Tuning an antibody against a Bacteroides DUF3791 protein

A methionine, its greasy side chain set between a glutamate and a lysine, distinguishes the site considered here. The target is a DUF3791 domain-containing protein from Bacteroides, possibly just one domain of it.

Target: MEQFSDNEIRYAVNSIAKDIITRLVEVEGLSILEAMRLFIQSETFAKLQNVKTGLVFQSYLYIYSFLENEMKKGISE

Starting antibody Fv: VH: EVQLVESGGGLVQPGGSLRLSCAASGFPYKYFDTHWVRQAPGKGLEWVAATSPDLGYTTYADSVKGRFTISADTSKNTAYLQMNSLRAEDTAVYYCARSDLLRRHKIEYWGQGTLVTVSS VL: DIQMTQSPSSLSASVGDRVTITCRASQSIGKFLAWYQQKPGKAPKLLIYSAYNRQSGVPSRFSGSRSGTDFTLTISSLQPEDFATYYCQQGKSHFTFGQGTKVEIK

Modelled complex:
């Protein structure tokens, strides 16, 4: 089984973050600064950075669905 | 059921101050904007201010900058509008409203409004 | 600020008529446009968001469309409960409203 280096994981996290922030700006109408603040403070971002969750290996739209659920009252995990 | 209830409206002289409150319940989103939107008698809607309490973000219409302050107490699920240096043109029904932060132009939930009259 | 020019300011129509209301944005706002209905003494009610999408519970006779910076609300067959004032609102920057269109019984 292939393992990914710390640099490869960091690159993937940054690429996914860029895609999610871009979607928040272009589709949802947040400013770049608001989108960055929202996502960087989120539990979804924390889980994305934790390779044990496996989120970094998923599509950005799948990860975005976690952010959508997190924003609903009573959302966990 | 989502409910937004405004309070604190009344009659005030020009130059005076008034604080409006917006108590919310039942809102289904963790992250949201709270808006204040006003409507002068017989006139259209005018957006006044918005805040994203969890992001510490505020924004104001040019017509009220420096005179009005929007704030929130998230523990009470309540937003406030502090209105200072009131003028006759501030006379309006003031609505509070909420939008999901992921669709912030979608102002989905509205209170019934509170009347502010600024008259000498 | 982004200005929203709404037209007409009022119109008279009969039940069953097709009604069209237009808003023009002073600059590009993408799809960040919503339409609201307001009856006297009541708060505004959201009808359309993101230029095209009907809010839950809004009848299918209401539709929105866009051509560049021009946005249109259409009521395909006017019903008695549709006599109200309608507002567009941009949410790209500062959430500006149009001046409103009063739809009255002919």
């Amino acid at each position: 089984m292939e393992q990914f280096s710390d640099n490869e994981i960091r690159y993937a996290v940054n690429s996914i973050a860029k895609d999610i922030i871009t979607r928040l700006v272009e589709v949802e109408g947040l400013s770049i600064l608001e989108a960055m603040r929202l996502f960087i403070q989120s539990e979804t971002f924390a889980k994305l950075q934790n390779v044990k969750t496996g989120l970094v290996f998923q599509s950005y739209l799948y990860i975005y669905s976690f952010l959508e659920n997190e924003m609903k009252k009573g959302i966990s995990e | 059921e989502v409910q937004l209830v405004e309070s604190g409206g009344g009659l005030v002289q020009p130059g005076g101050s008034l604080r409006l409150s917006c108590a919310a319940s039942g809102f289904p989103y963790k992250y949201f904007d709270t808006h204040w939107v006003r409507q002068a008698p017989g006139k259209g809607l005018e957006w006044v201010a918005a805040t994203s309490p969890d992001l510490g973000y505020t924004t104001y219409a040019d017509s009220v900058k420096g005179r009005f302050t929007i704030s929130a107490d998230t523990s009470k699920n309540t937003a406030y509008l502090q209105m200072n240096s009131l003028r006759a043109e501030d006379t309006a029904v003031y609505y509070c409203a909420r939008s999901d932060l992921l669709r912030r132009h979608k102002i989905e939930y509205w209170g019934q409004g509170t009347l502010v009259t600024v008259s000498s | 600020d982004i200005q929203m020019t709404q037209s007409p300011s009022s119109l008279s129509a009969s039940v069953g008529d097709r009604v069209t209301i237009t808003c023009r944005a002073s600059q590009s706002i993408g799809k960040f446009l919503a339409w609201y209905q307001q009856k006297p003494g009541k708060a505004p009610k959201l009808l359309i968001y993101s230029a095209y999408n009907r809010q839950s519970g809004v009848p299918s006779r209401f539709s929105g469309s866009r051509s560049g910076t021009d946005f249109t609300l259409t009521i395909s067959s006017l019903q008695p409960e549709d006599f109200a004032t309608y507002y567009c609102q941009q949410g790209k920057s500062h959430f500006t409203f149009g001046q409103g269109t009063k739809v009255e019984i002919k």

HC and LC mark the antibody's heavy and light chains, each numbered sequentially. All structures and binding effects here are calculated, not measured. Each mutant is compared with the parent, the best design so far. The starting antibody cannot be placed reliably on the target, so its contacts are unknown.

What do HC K30G in CDR-H1 and HC L102H and R104Q in CDR-H3 do together?

Prediction: The mutant underperforms in silico. It removes two positive charges and a hydrophobic side chain, but its placement is also uncertain, so contacts offer no explanation.

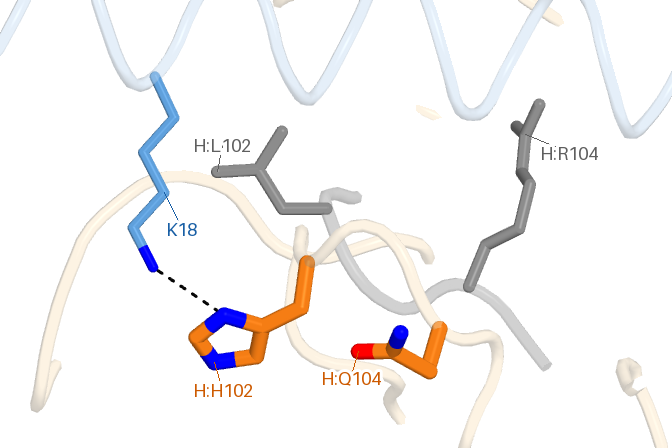
HC L102H and R104Q near target K18, with old side chains gray, new ones orange and target residues blue. Each close-up shows one of several predicted models, with close polar atoms joined by dashes; the text follows the consensus of the predictions, so the two can differ.

What if HC L102E alone puts an acid in CDR-H3?

Prediction: The calculation disfavors it, and no dependable pose emerges. This position may prefer a hydrophobic side chain.

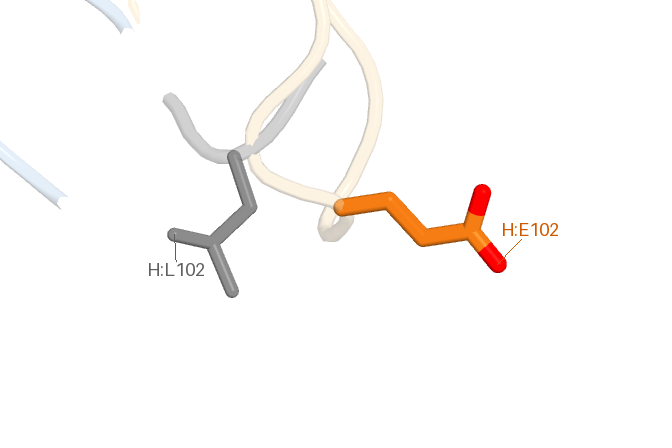
HC L102E, with no target residue close enough to draw.

How does the charge reversal HC K30E fare alongside HC R103Y in CDR-H3 and LC F32Q in CDR-L1?

Prediction: It is inferior by the score. With the binding mode unresolved, no single mutation can be blamed.

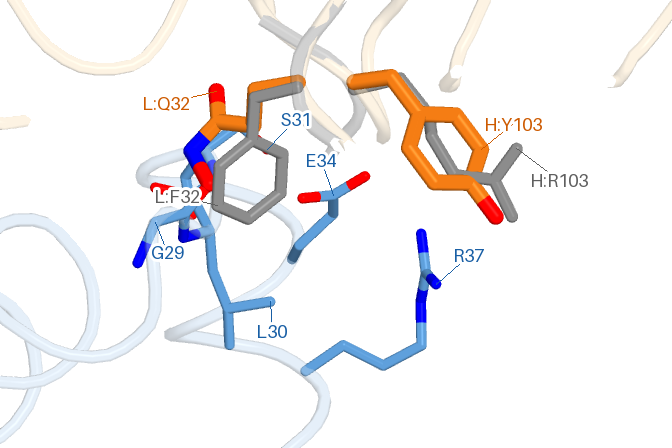
LC F32Q and HC R103Y near target G29, L30, E34 and R37.

What follows from HC L55I and Y57L, which reshape one CDR-H2 side chain and remove another's aromatic ring?

Prediction: The pair is disfavored by the calculation. Placement remains unreliable and the cause unclear.

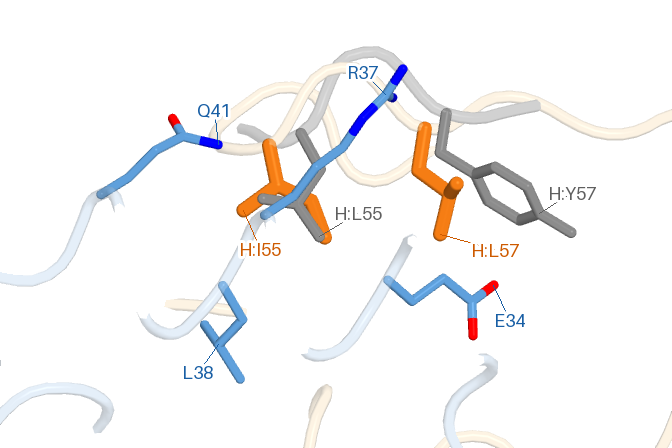
HC L55I and Y57L with target E34, R37, L38 and Q41.

What about HC Y29F in CDR-H1, combined with HC R103Y and LC F32L?

Prediction: This combination underperforms in silico, again without trustworthy contacts to interpret. The starting antibody remains the parent.

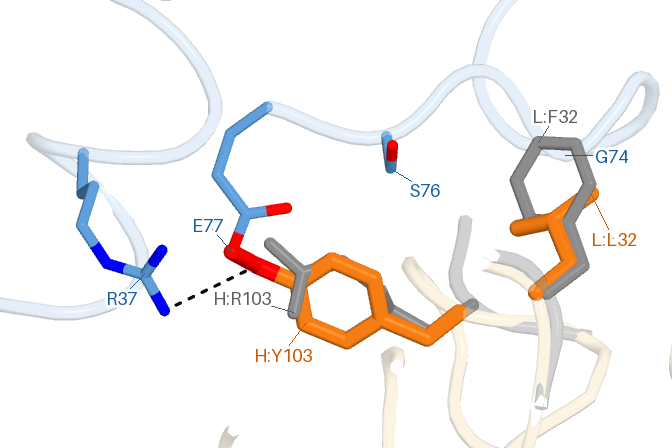
LC F32L and HC R103Y near target R37, G74, S76 and E77.

What happens when HC D54Y exchanges a small CDR-H2 acid for an aromatic ring?

Prediction: The modelled interface improves greatly, and a credible pose appears. HC Y54 lies against target L38, Q41 and M71. Its side chain hydrogen-bonds to the backbone of target L38 and S42, and its own backbone bonds to target Q41. Tyrosine probably suits this spot because its ring covers hydrophobic surface while its hydroxyl reaches backbone partners. This mutant becomes the parent.

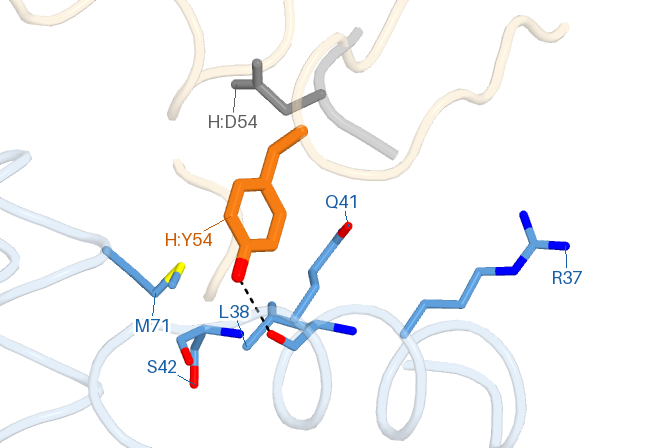
HC D54Y with target R37, L38, Q41, S42 and M71.

What do HC Y54F, HC L102V and LC F32S do? Besides the tyrosine's contacts just described, HC L102 touches target E28, E68 and M71, and LC F32 rests on target V27, E28 and G29.

Prediction: The modelled interface deteriorates sharply, and the pose becomes unreliable. Losing the hydroxyl, shortening the leucine and removing the LC ring could each contribute.

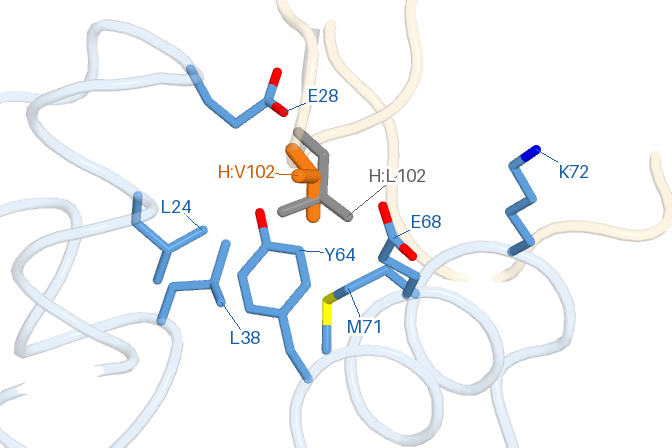
HC L102V with target L24, E28, L38, E68 and M71.

How do HC P28K, Y57T and H105Y fare, one in each heavy-chain CDR? HC P28 touches target G74, HC Y57 leans on target E34 and R37 and hydrogen-bonds to the latter, and HC H105 has no consistent partner.

Prediction: The mutant outperforms in silico and becomes the parent. HC K28 adds a backbone-to-backbone hydrogen bond with target G74, plausibly because lysine has the amide hydrogen that proline lacks. HC T57 only grazes target R37, as HC Y105 does target E28. Elsewhere, HC L102 reaches target L38, and HC R103 gains packing and a salt bridge with target E28. Credit belongs to the three mutations jointly.

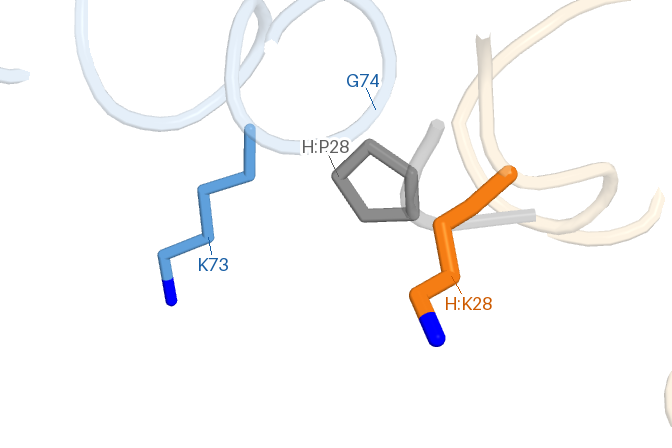
HC P28K with target K73 and G74.

What is the effect of HC L55P with R103Q? The leucine sits against target E34, R37 and L38, and the arginine pairs with target E28.

Prediction: The mutations are predicted to destabilize the complex severely, leaving no reliable pose. Proline may distort CDR-H2 next to HC Y54, and neutral glutamine cannot form the salt bridge.

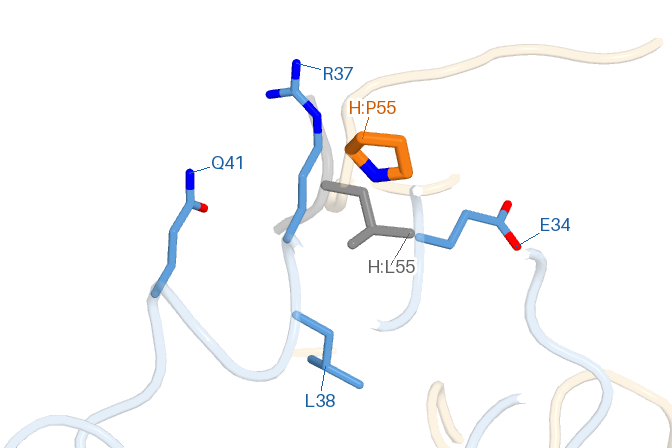
HC L55P with target E34, R37, L38 and Q41.

What comes of HC F27Y and R104K? The CDR-H1 phenylalanine brushes target G74 and I75, while the arginine forms a salt bridge with target E34.

Prediction: The score is essentially unchanged, and the parent stays. HC Y27 still makes only glancing contacts. HC K104 lies against target L30 and E34 without the salt bridge, and HC Y31 gains a hydrogen bond to target K73. Gains and losses may cancel.

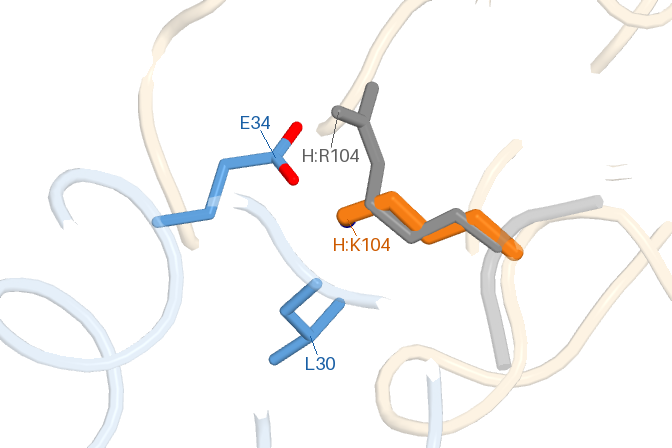
HC R104K with target L30 and E34.

How does the complex respond to HC Y31W, T57L and L102D? HC Y31 in CDR-H1 contacts target K73 and G74, HC T57 skims target R37, and HC L102 nestles against target L38, E68 and M71.

Prediction: The mutant is far inferior by the score and cannot be placed with confidence. An aspartate facing hydrophobic residues and target E68 is a likely liability, though the other mutations may contribute.

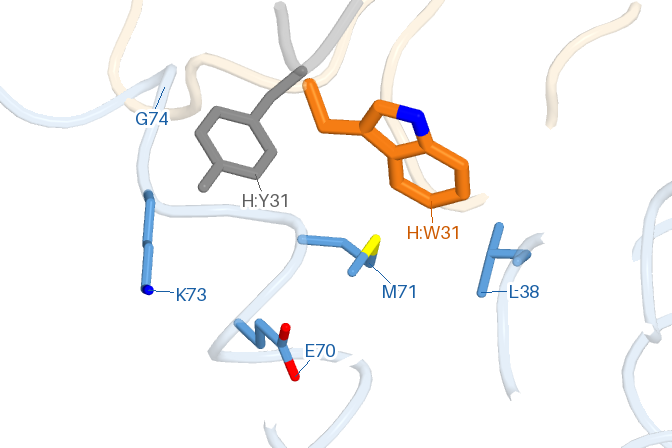
HC Y31W with target E70, M71, K73 and G74.

What about HC K28G, HC L55P and LC K31L? HC K28 bonds to target G74, HC L55 covers target E34, R37 and L38, and LC K31 in CDR-L1 lightly touches target E26 and V27.

Prediction: The calculation strongly disfavors them, and the pose loses definition. HC L55P has now appeared in two large declines, making it a suspect, although it is not tested alone.

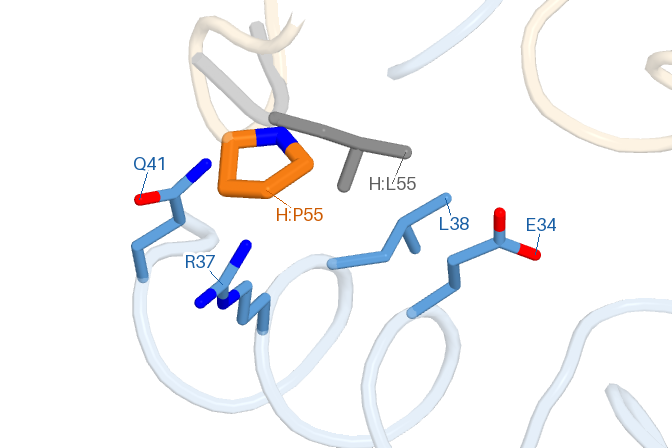
HC L55P with target E34, R37, L38 and Q41.

What do HC Y29N in CDR-H1 and HC D100K in CDR-H3 do, given that neither original residue keeps a regular contact?

Prediction: They are predicted to stabilize the complex, and this mutant becomes the parent. HC N29 settles against target G74, hydrogen-bonding to its backbone through both main chain and side chain. HC K100 just reaches target I75. In CDR-H3, HC L102 trades target L38 for E28, HC R103 swaps packing on target E28 for a backbone hydrogen bond, and HC R104 picks up target L30. A small amide probably suits the exposed glycine backbone, and added positive charge may suit this acidic surface, but the effects are not separated.

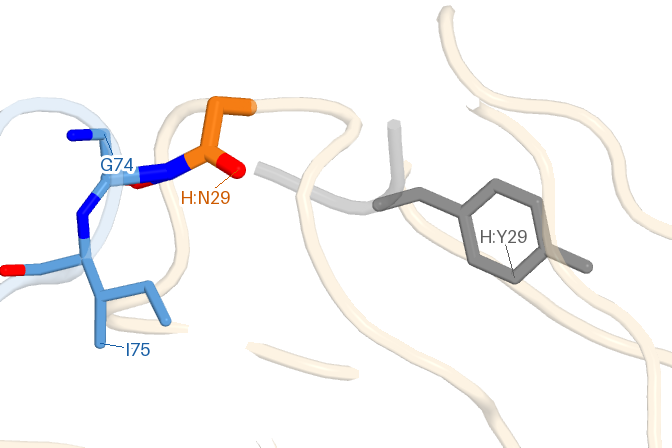
HC Y29N with target G74 and I75.

What do LC Y52T in CDR-L2 and LC K92S and S93E in CDR-L3 change? Only the lysine meets the target, faintly, at G29.

Prediction: Mutant and parent are about level in silico, so the parent is kept. None of the new residues holds a contact, although HC F27 now rests on target I75. These LC positions appear peripheral.

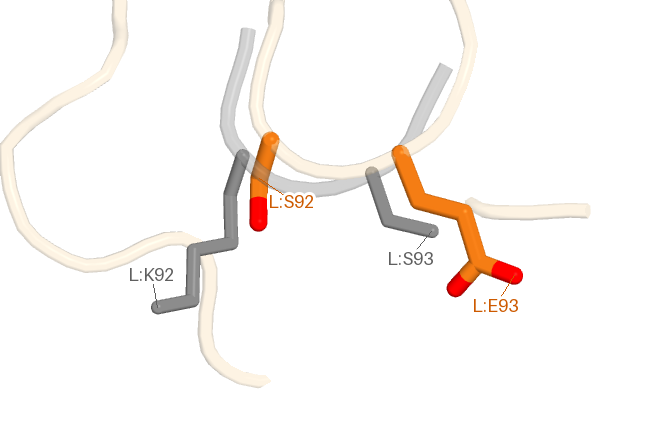
LC K92S and S93E, with no target residue close enough to draw.

How does HC R103K fare, where arginine makes a salt bridge and a backbone hydrogen bond with target E28?

Prediction: The calculation is indifferent, and the parent stands. Lysine keeps the salt bridge and lies against target E28, while the backbone bond and HC L102's contact with that glutamate disappear. Positive charge seems to matter more than its exact shape.

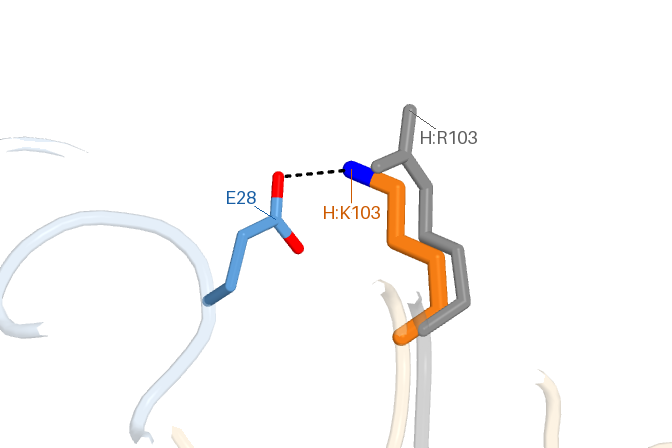
HC R103K with target E28.

The best design overall carries HC P28K, Y29N, D54Y, Y57T, D100K and H105Y. It is far superior to the start by the score, though its predicted interface is only moderately certain.

Final design: VH: EVQLVESGGGLVQPGGSLRLSCAASGFKNKYFDTHWVRQAPGKGLEWVAATSPYLGTTTYADSVKGRFTISADTSKNTAYLQMNSLRAEDTAVYYCARSKLLRRYKIEYWGQGTLVTVSS VL: DIQMTQSPSSLSASVGDRVTITCRASQSIGKFLAWYQQKPGKAPKLLIYSAYNRQSGVPSRFSGSRSGTDFTLTISSLQPEDFATYYCQQGKSHFTFGQGTKVEIK

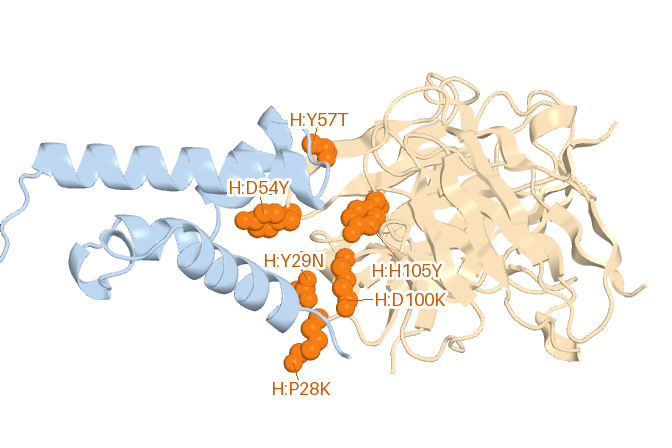
The final complex, with the target pale blue, the antibody pale orange and side chains that differ from the start as orange spheres.

The predictions favor, above all, tyrosine at HC 54, covering target L38, Q41 and M71 while bonding to nearby backbone. Leucines at HC 55, 101 and 102, with HC Y31, extend the packing around target L38 and M71. Target E28 and E34 face positive side chains at HC 103 and 104, where lysine does about as well as arginine. HC N29 and G26 bond to the loop backbone at target G74 and S76, and LC F32 supplies a ring against target V27 to G29. On evidence mostly from combined mutations, the predictions disfavor proline at HC 55, acids at HC 102, a neutral residue at HC 103, and trimming the side chains at HC 54, HC 102 and LC 32 together.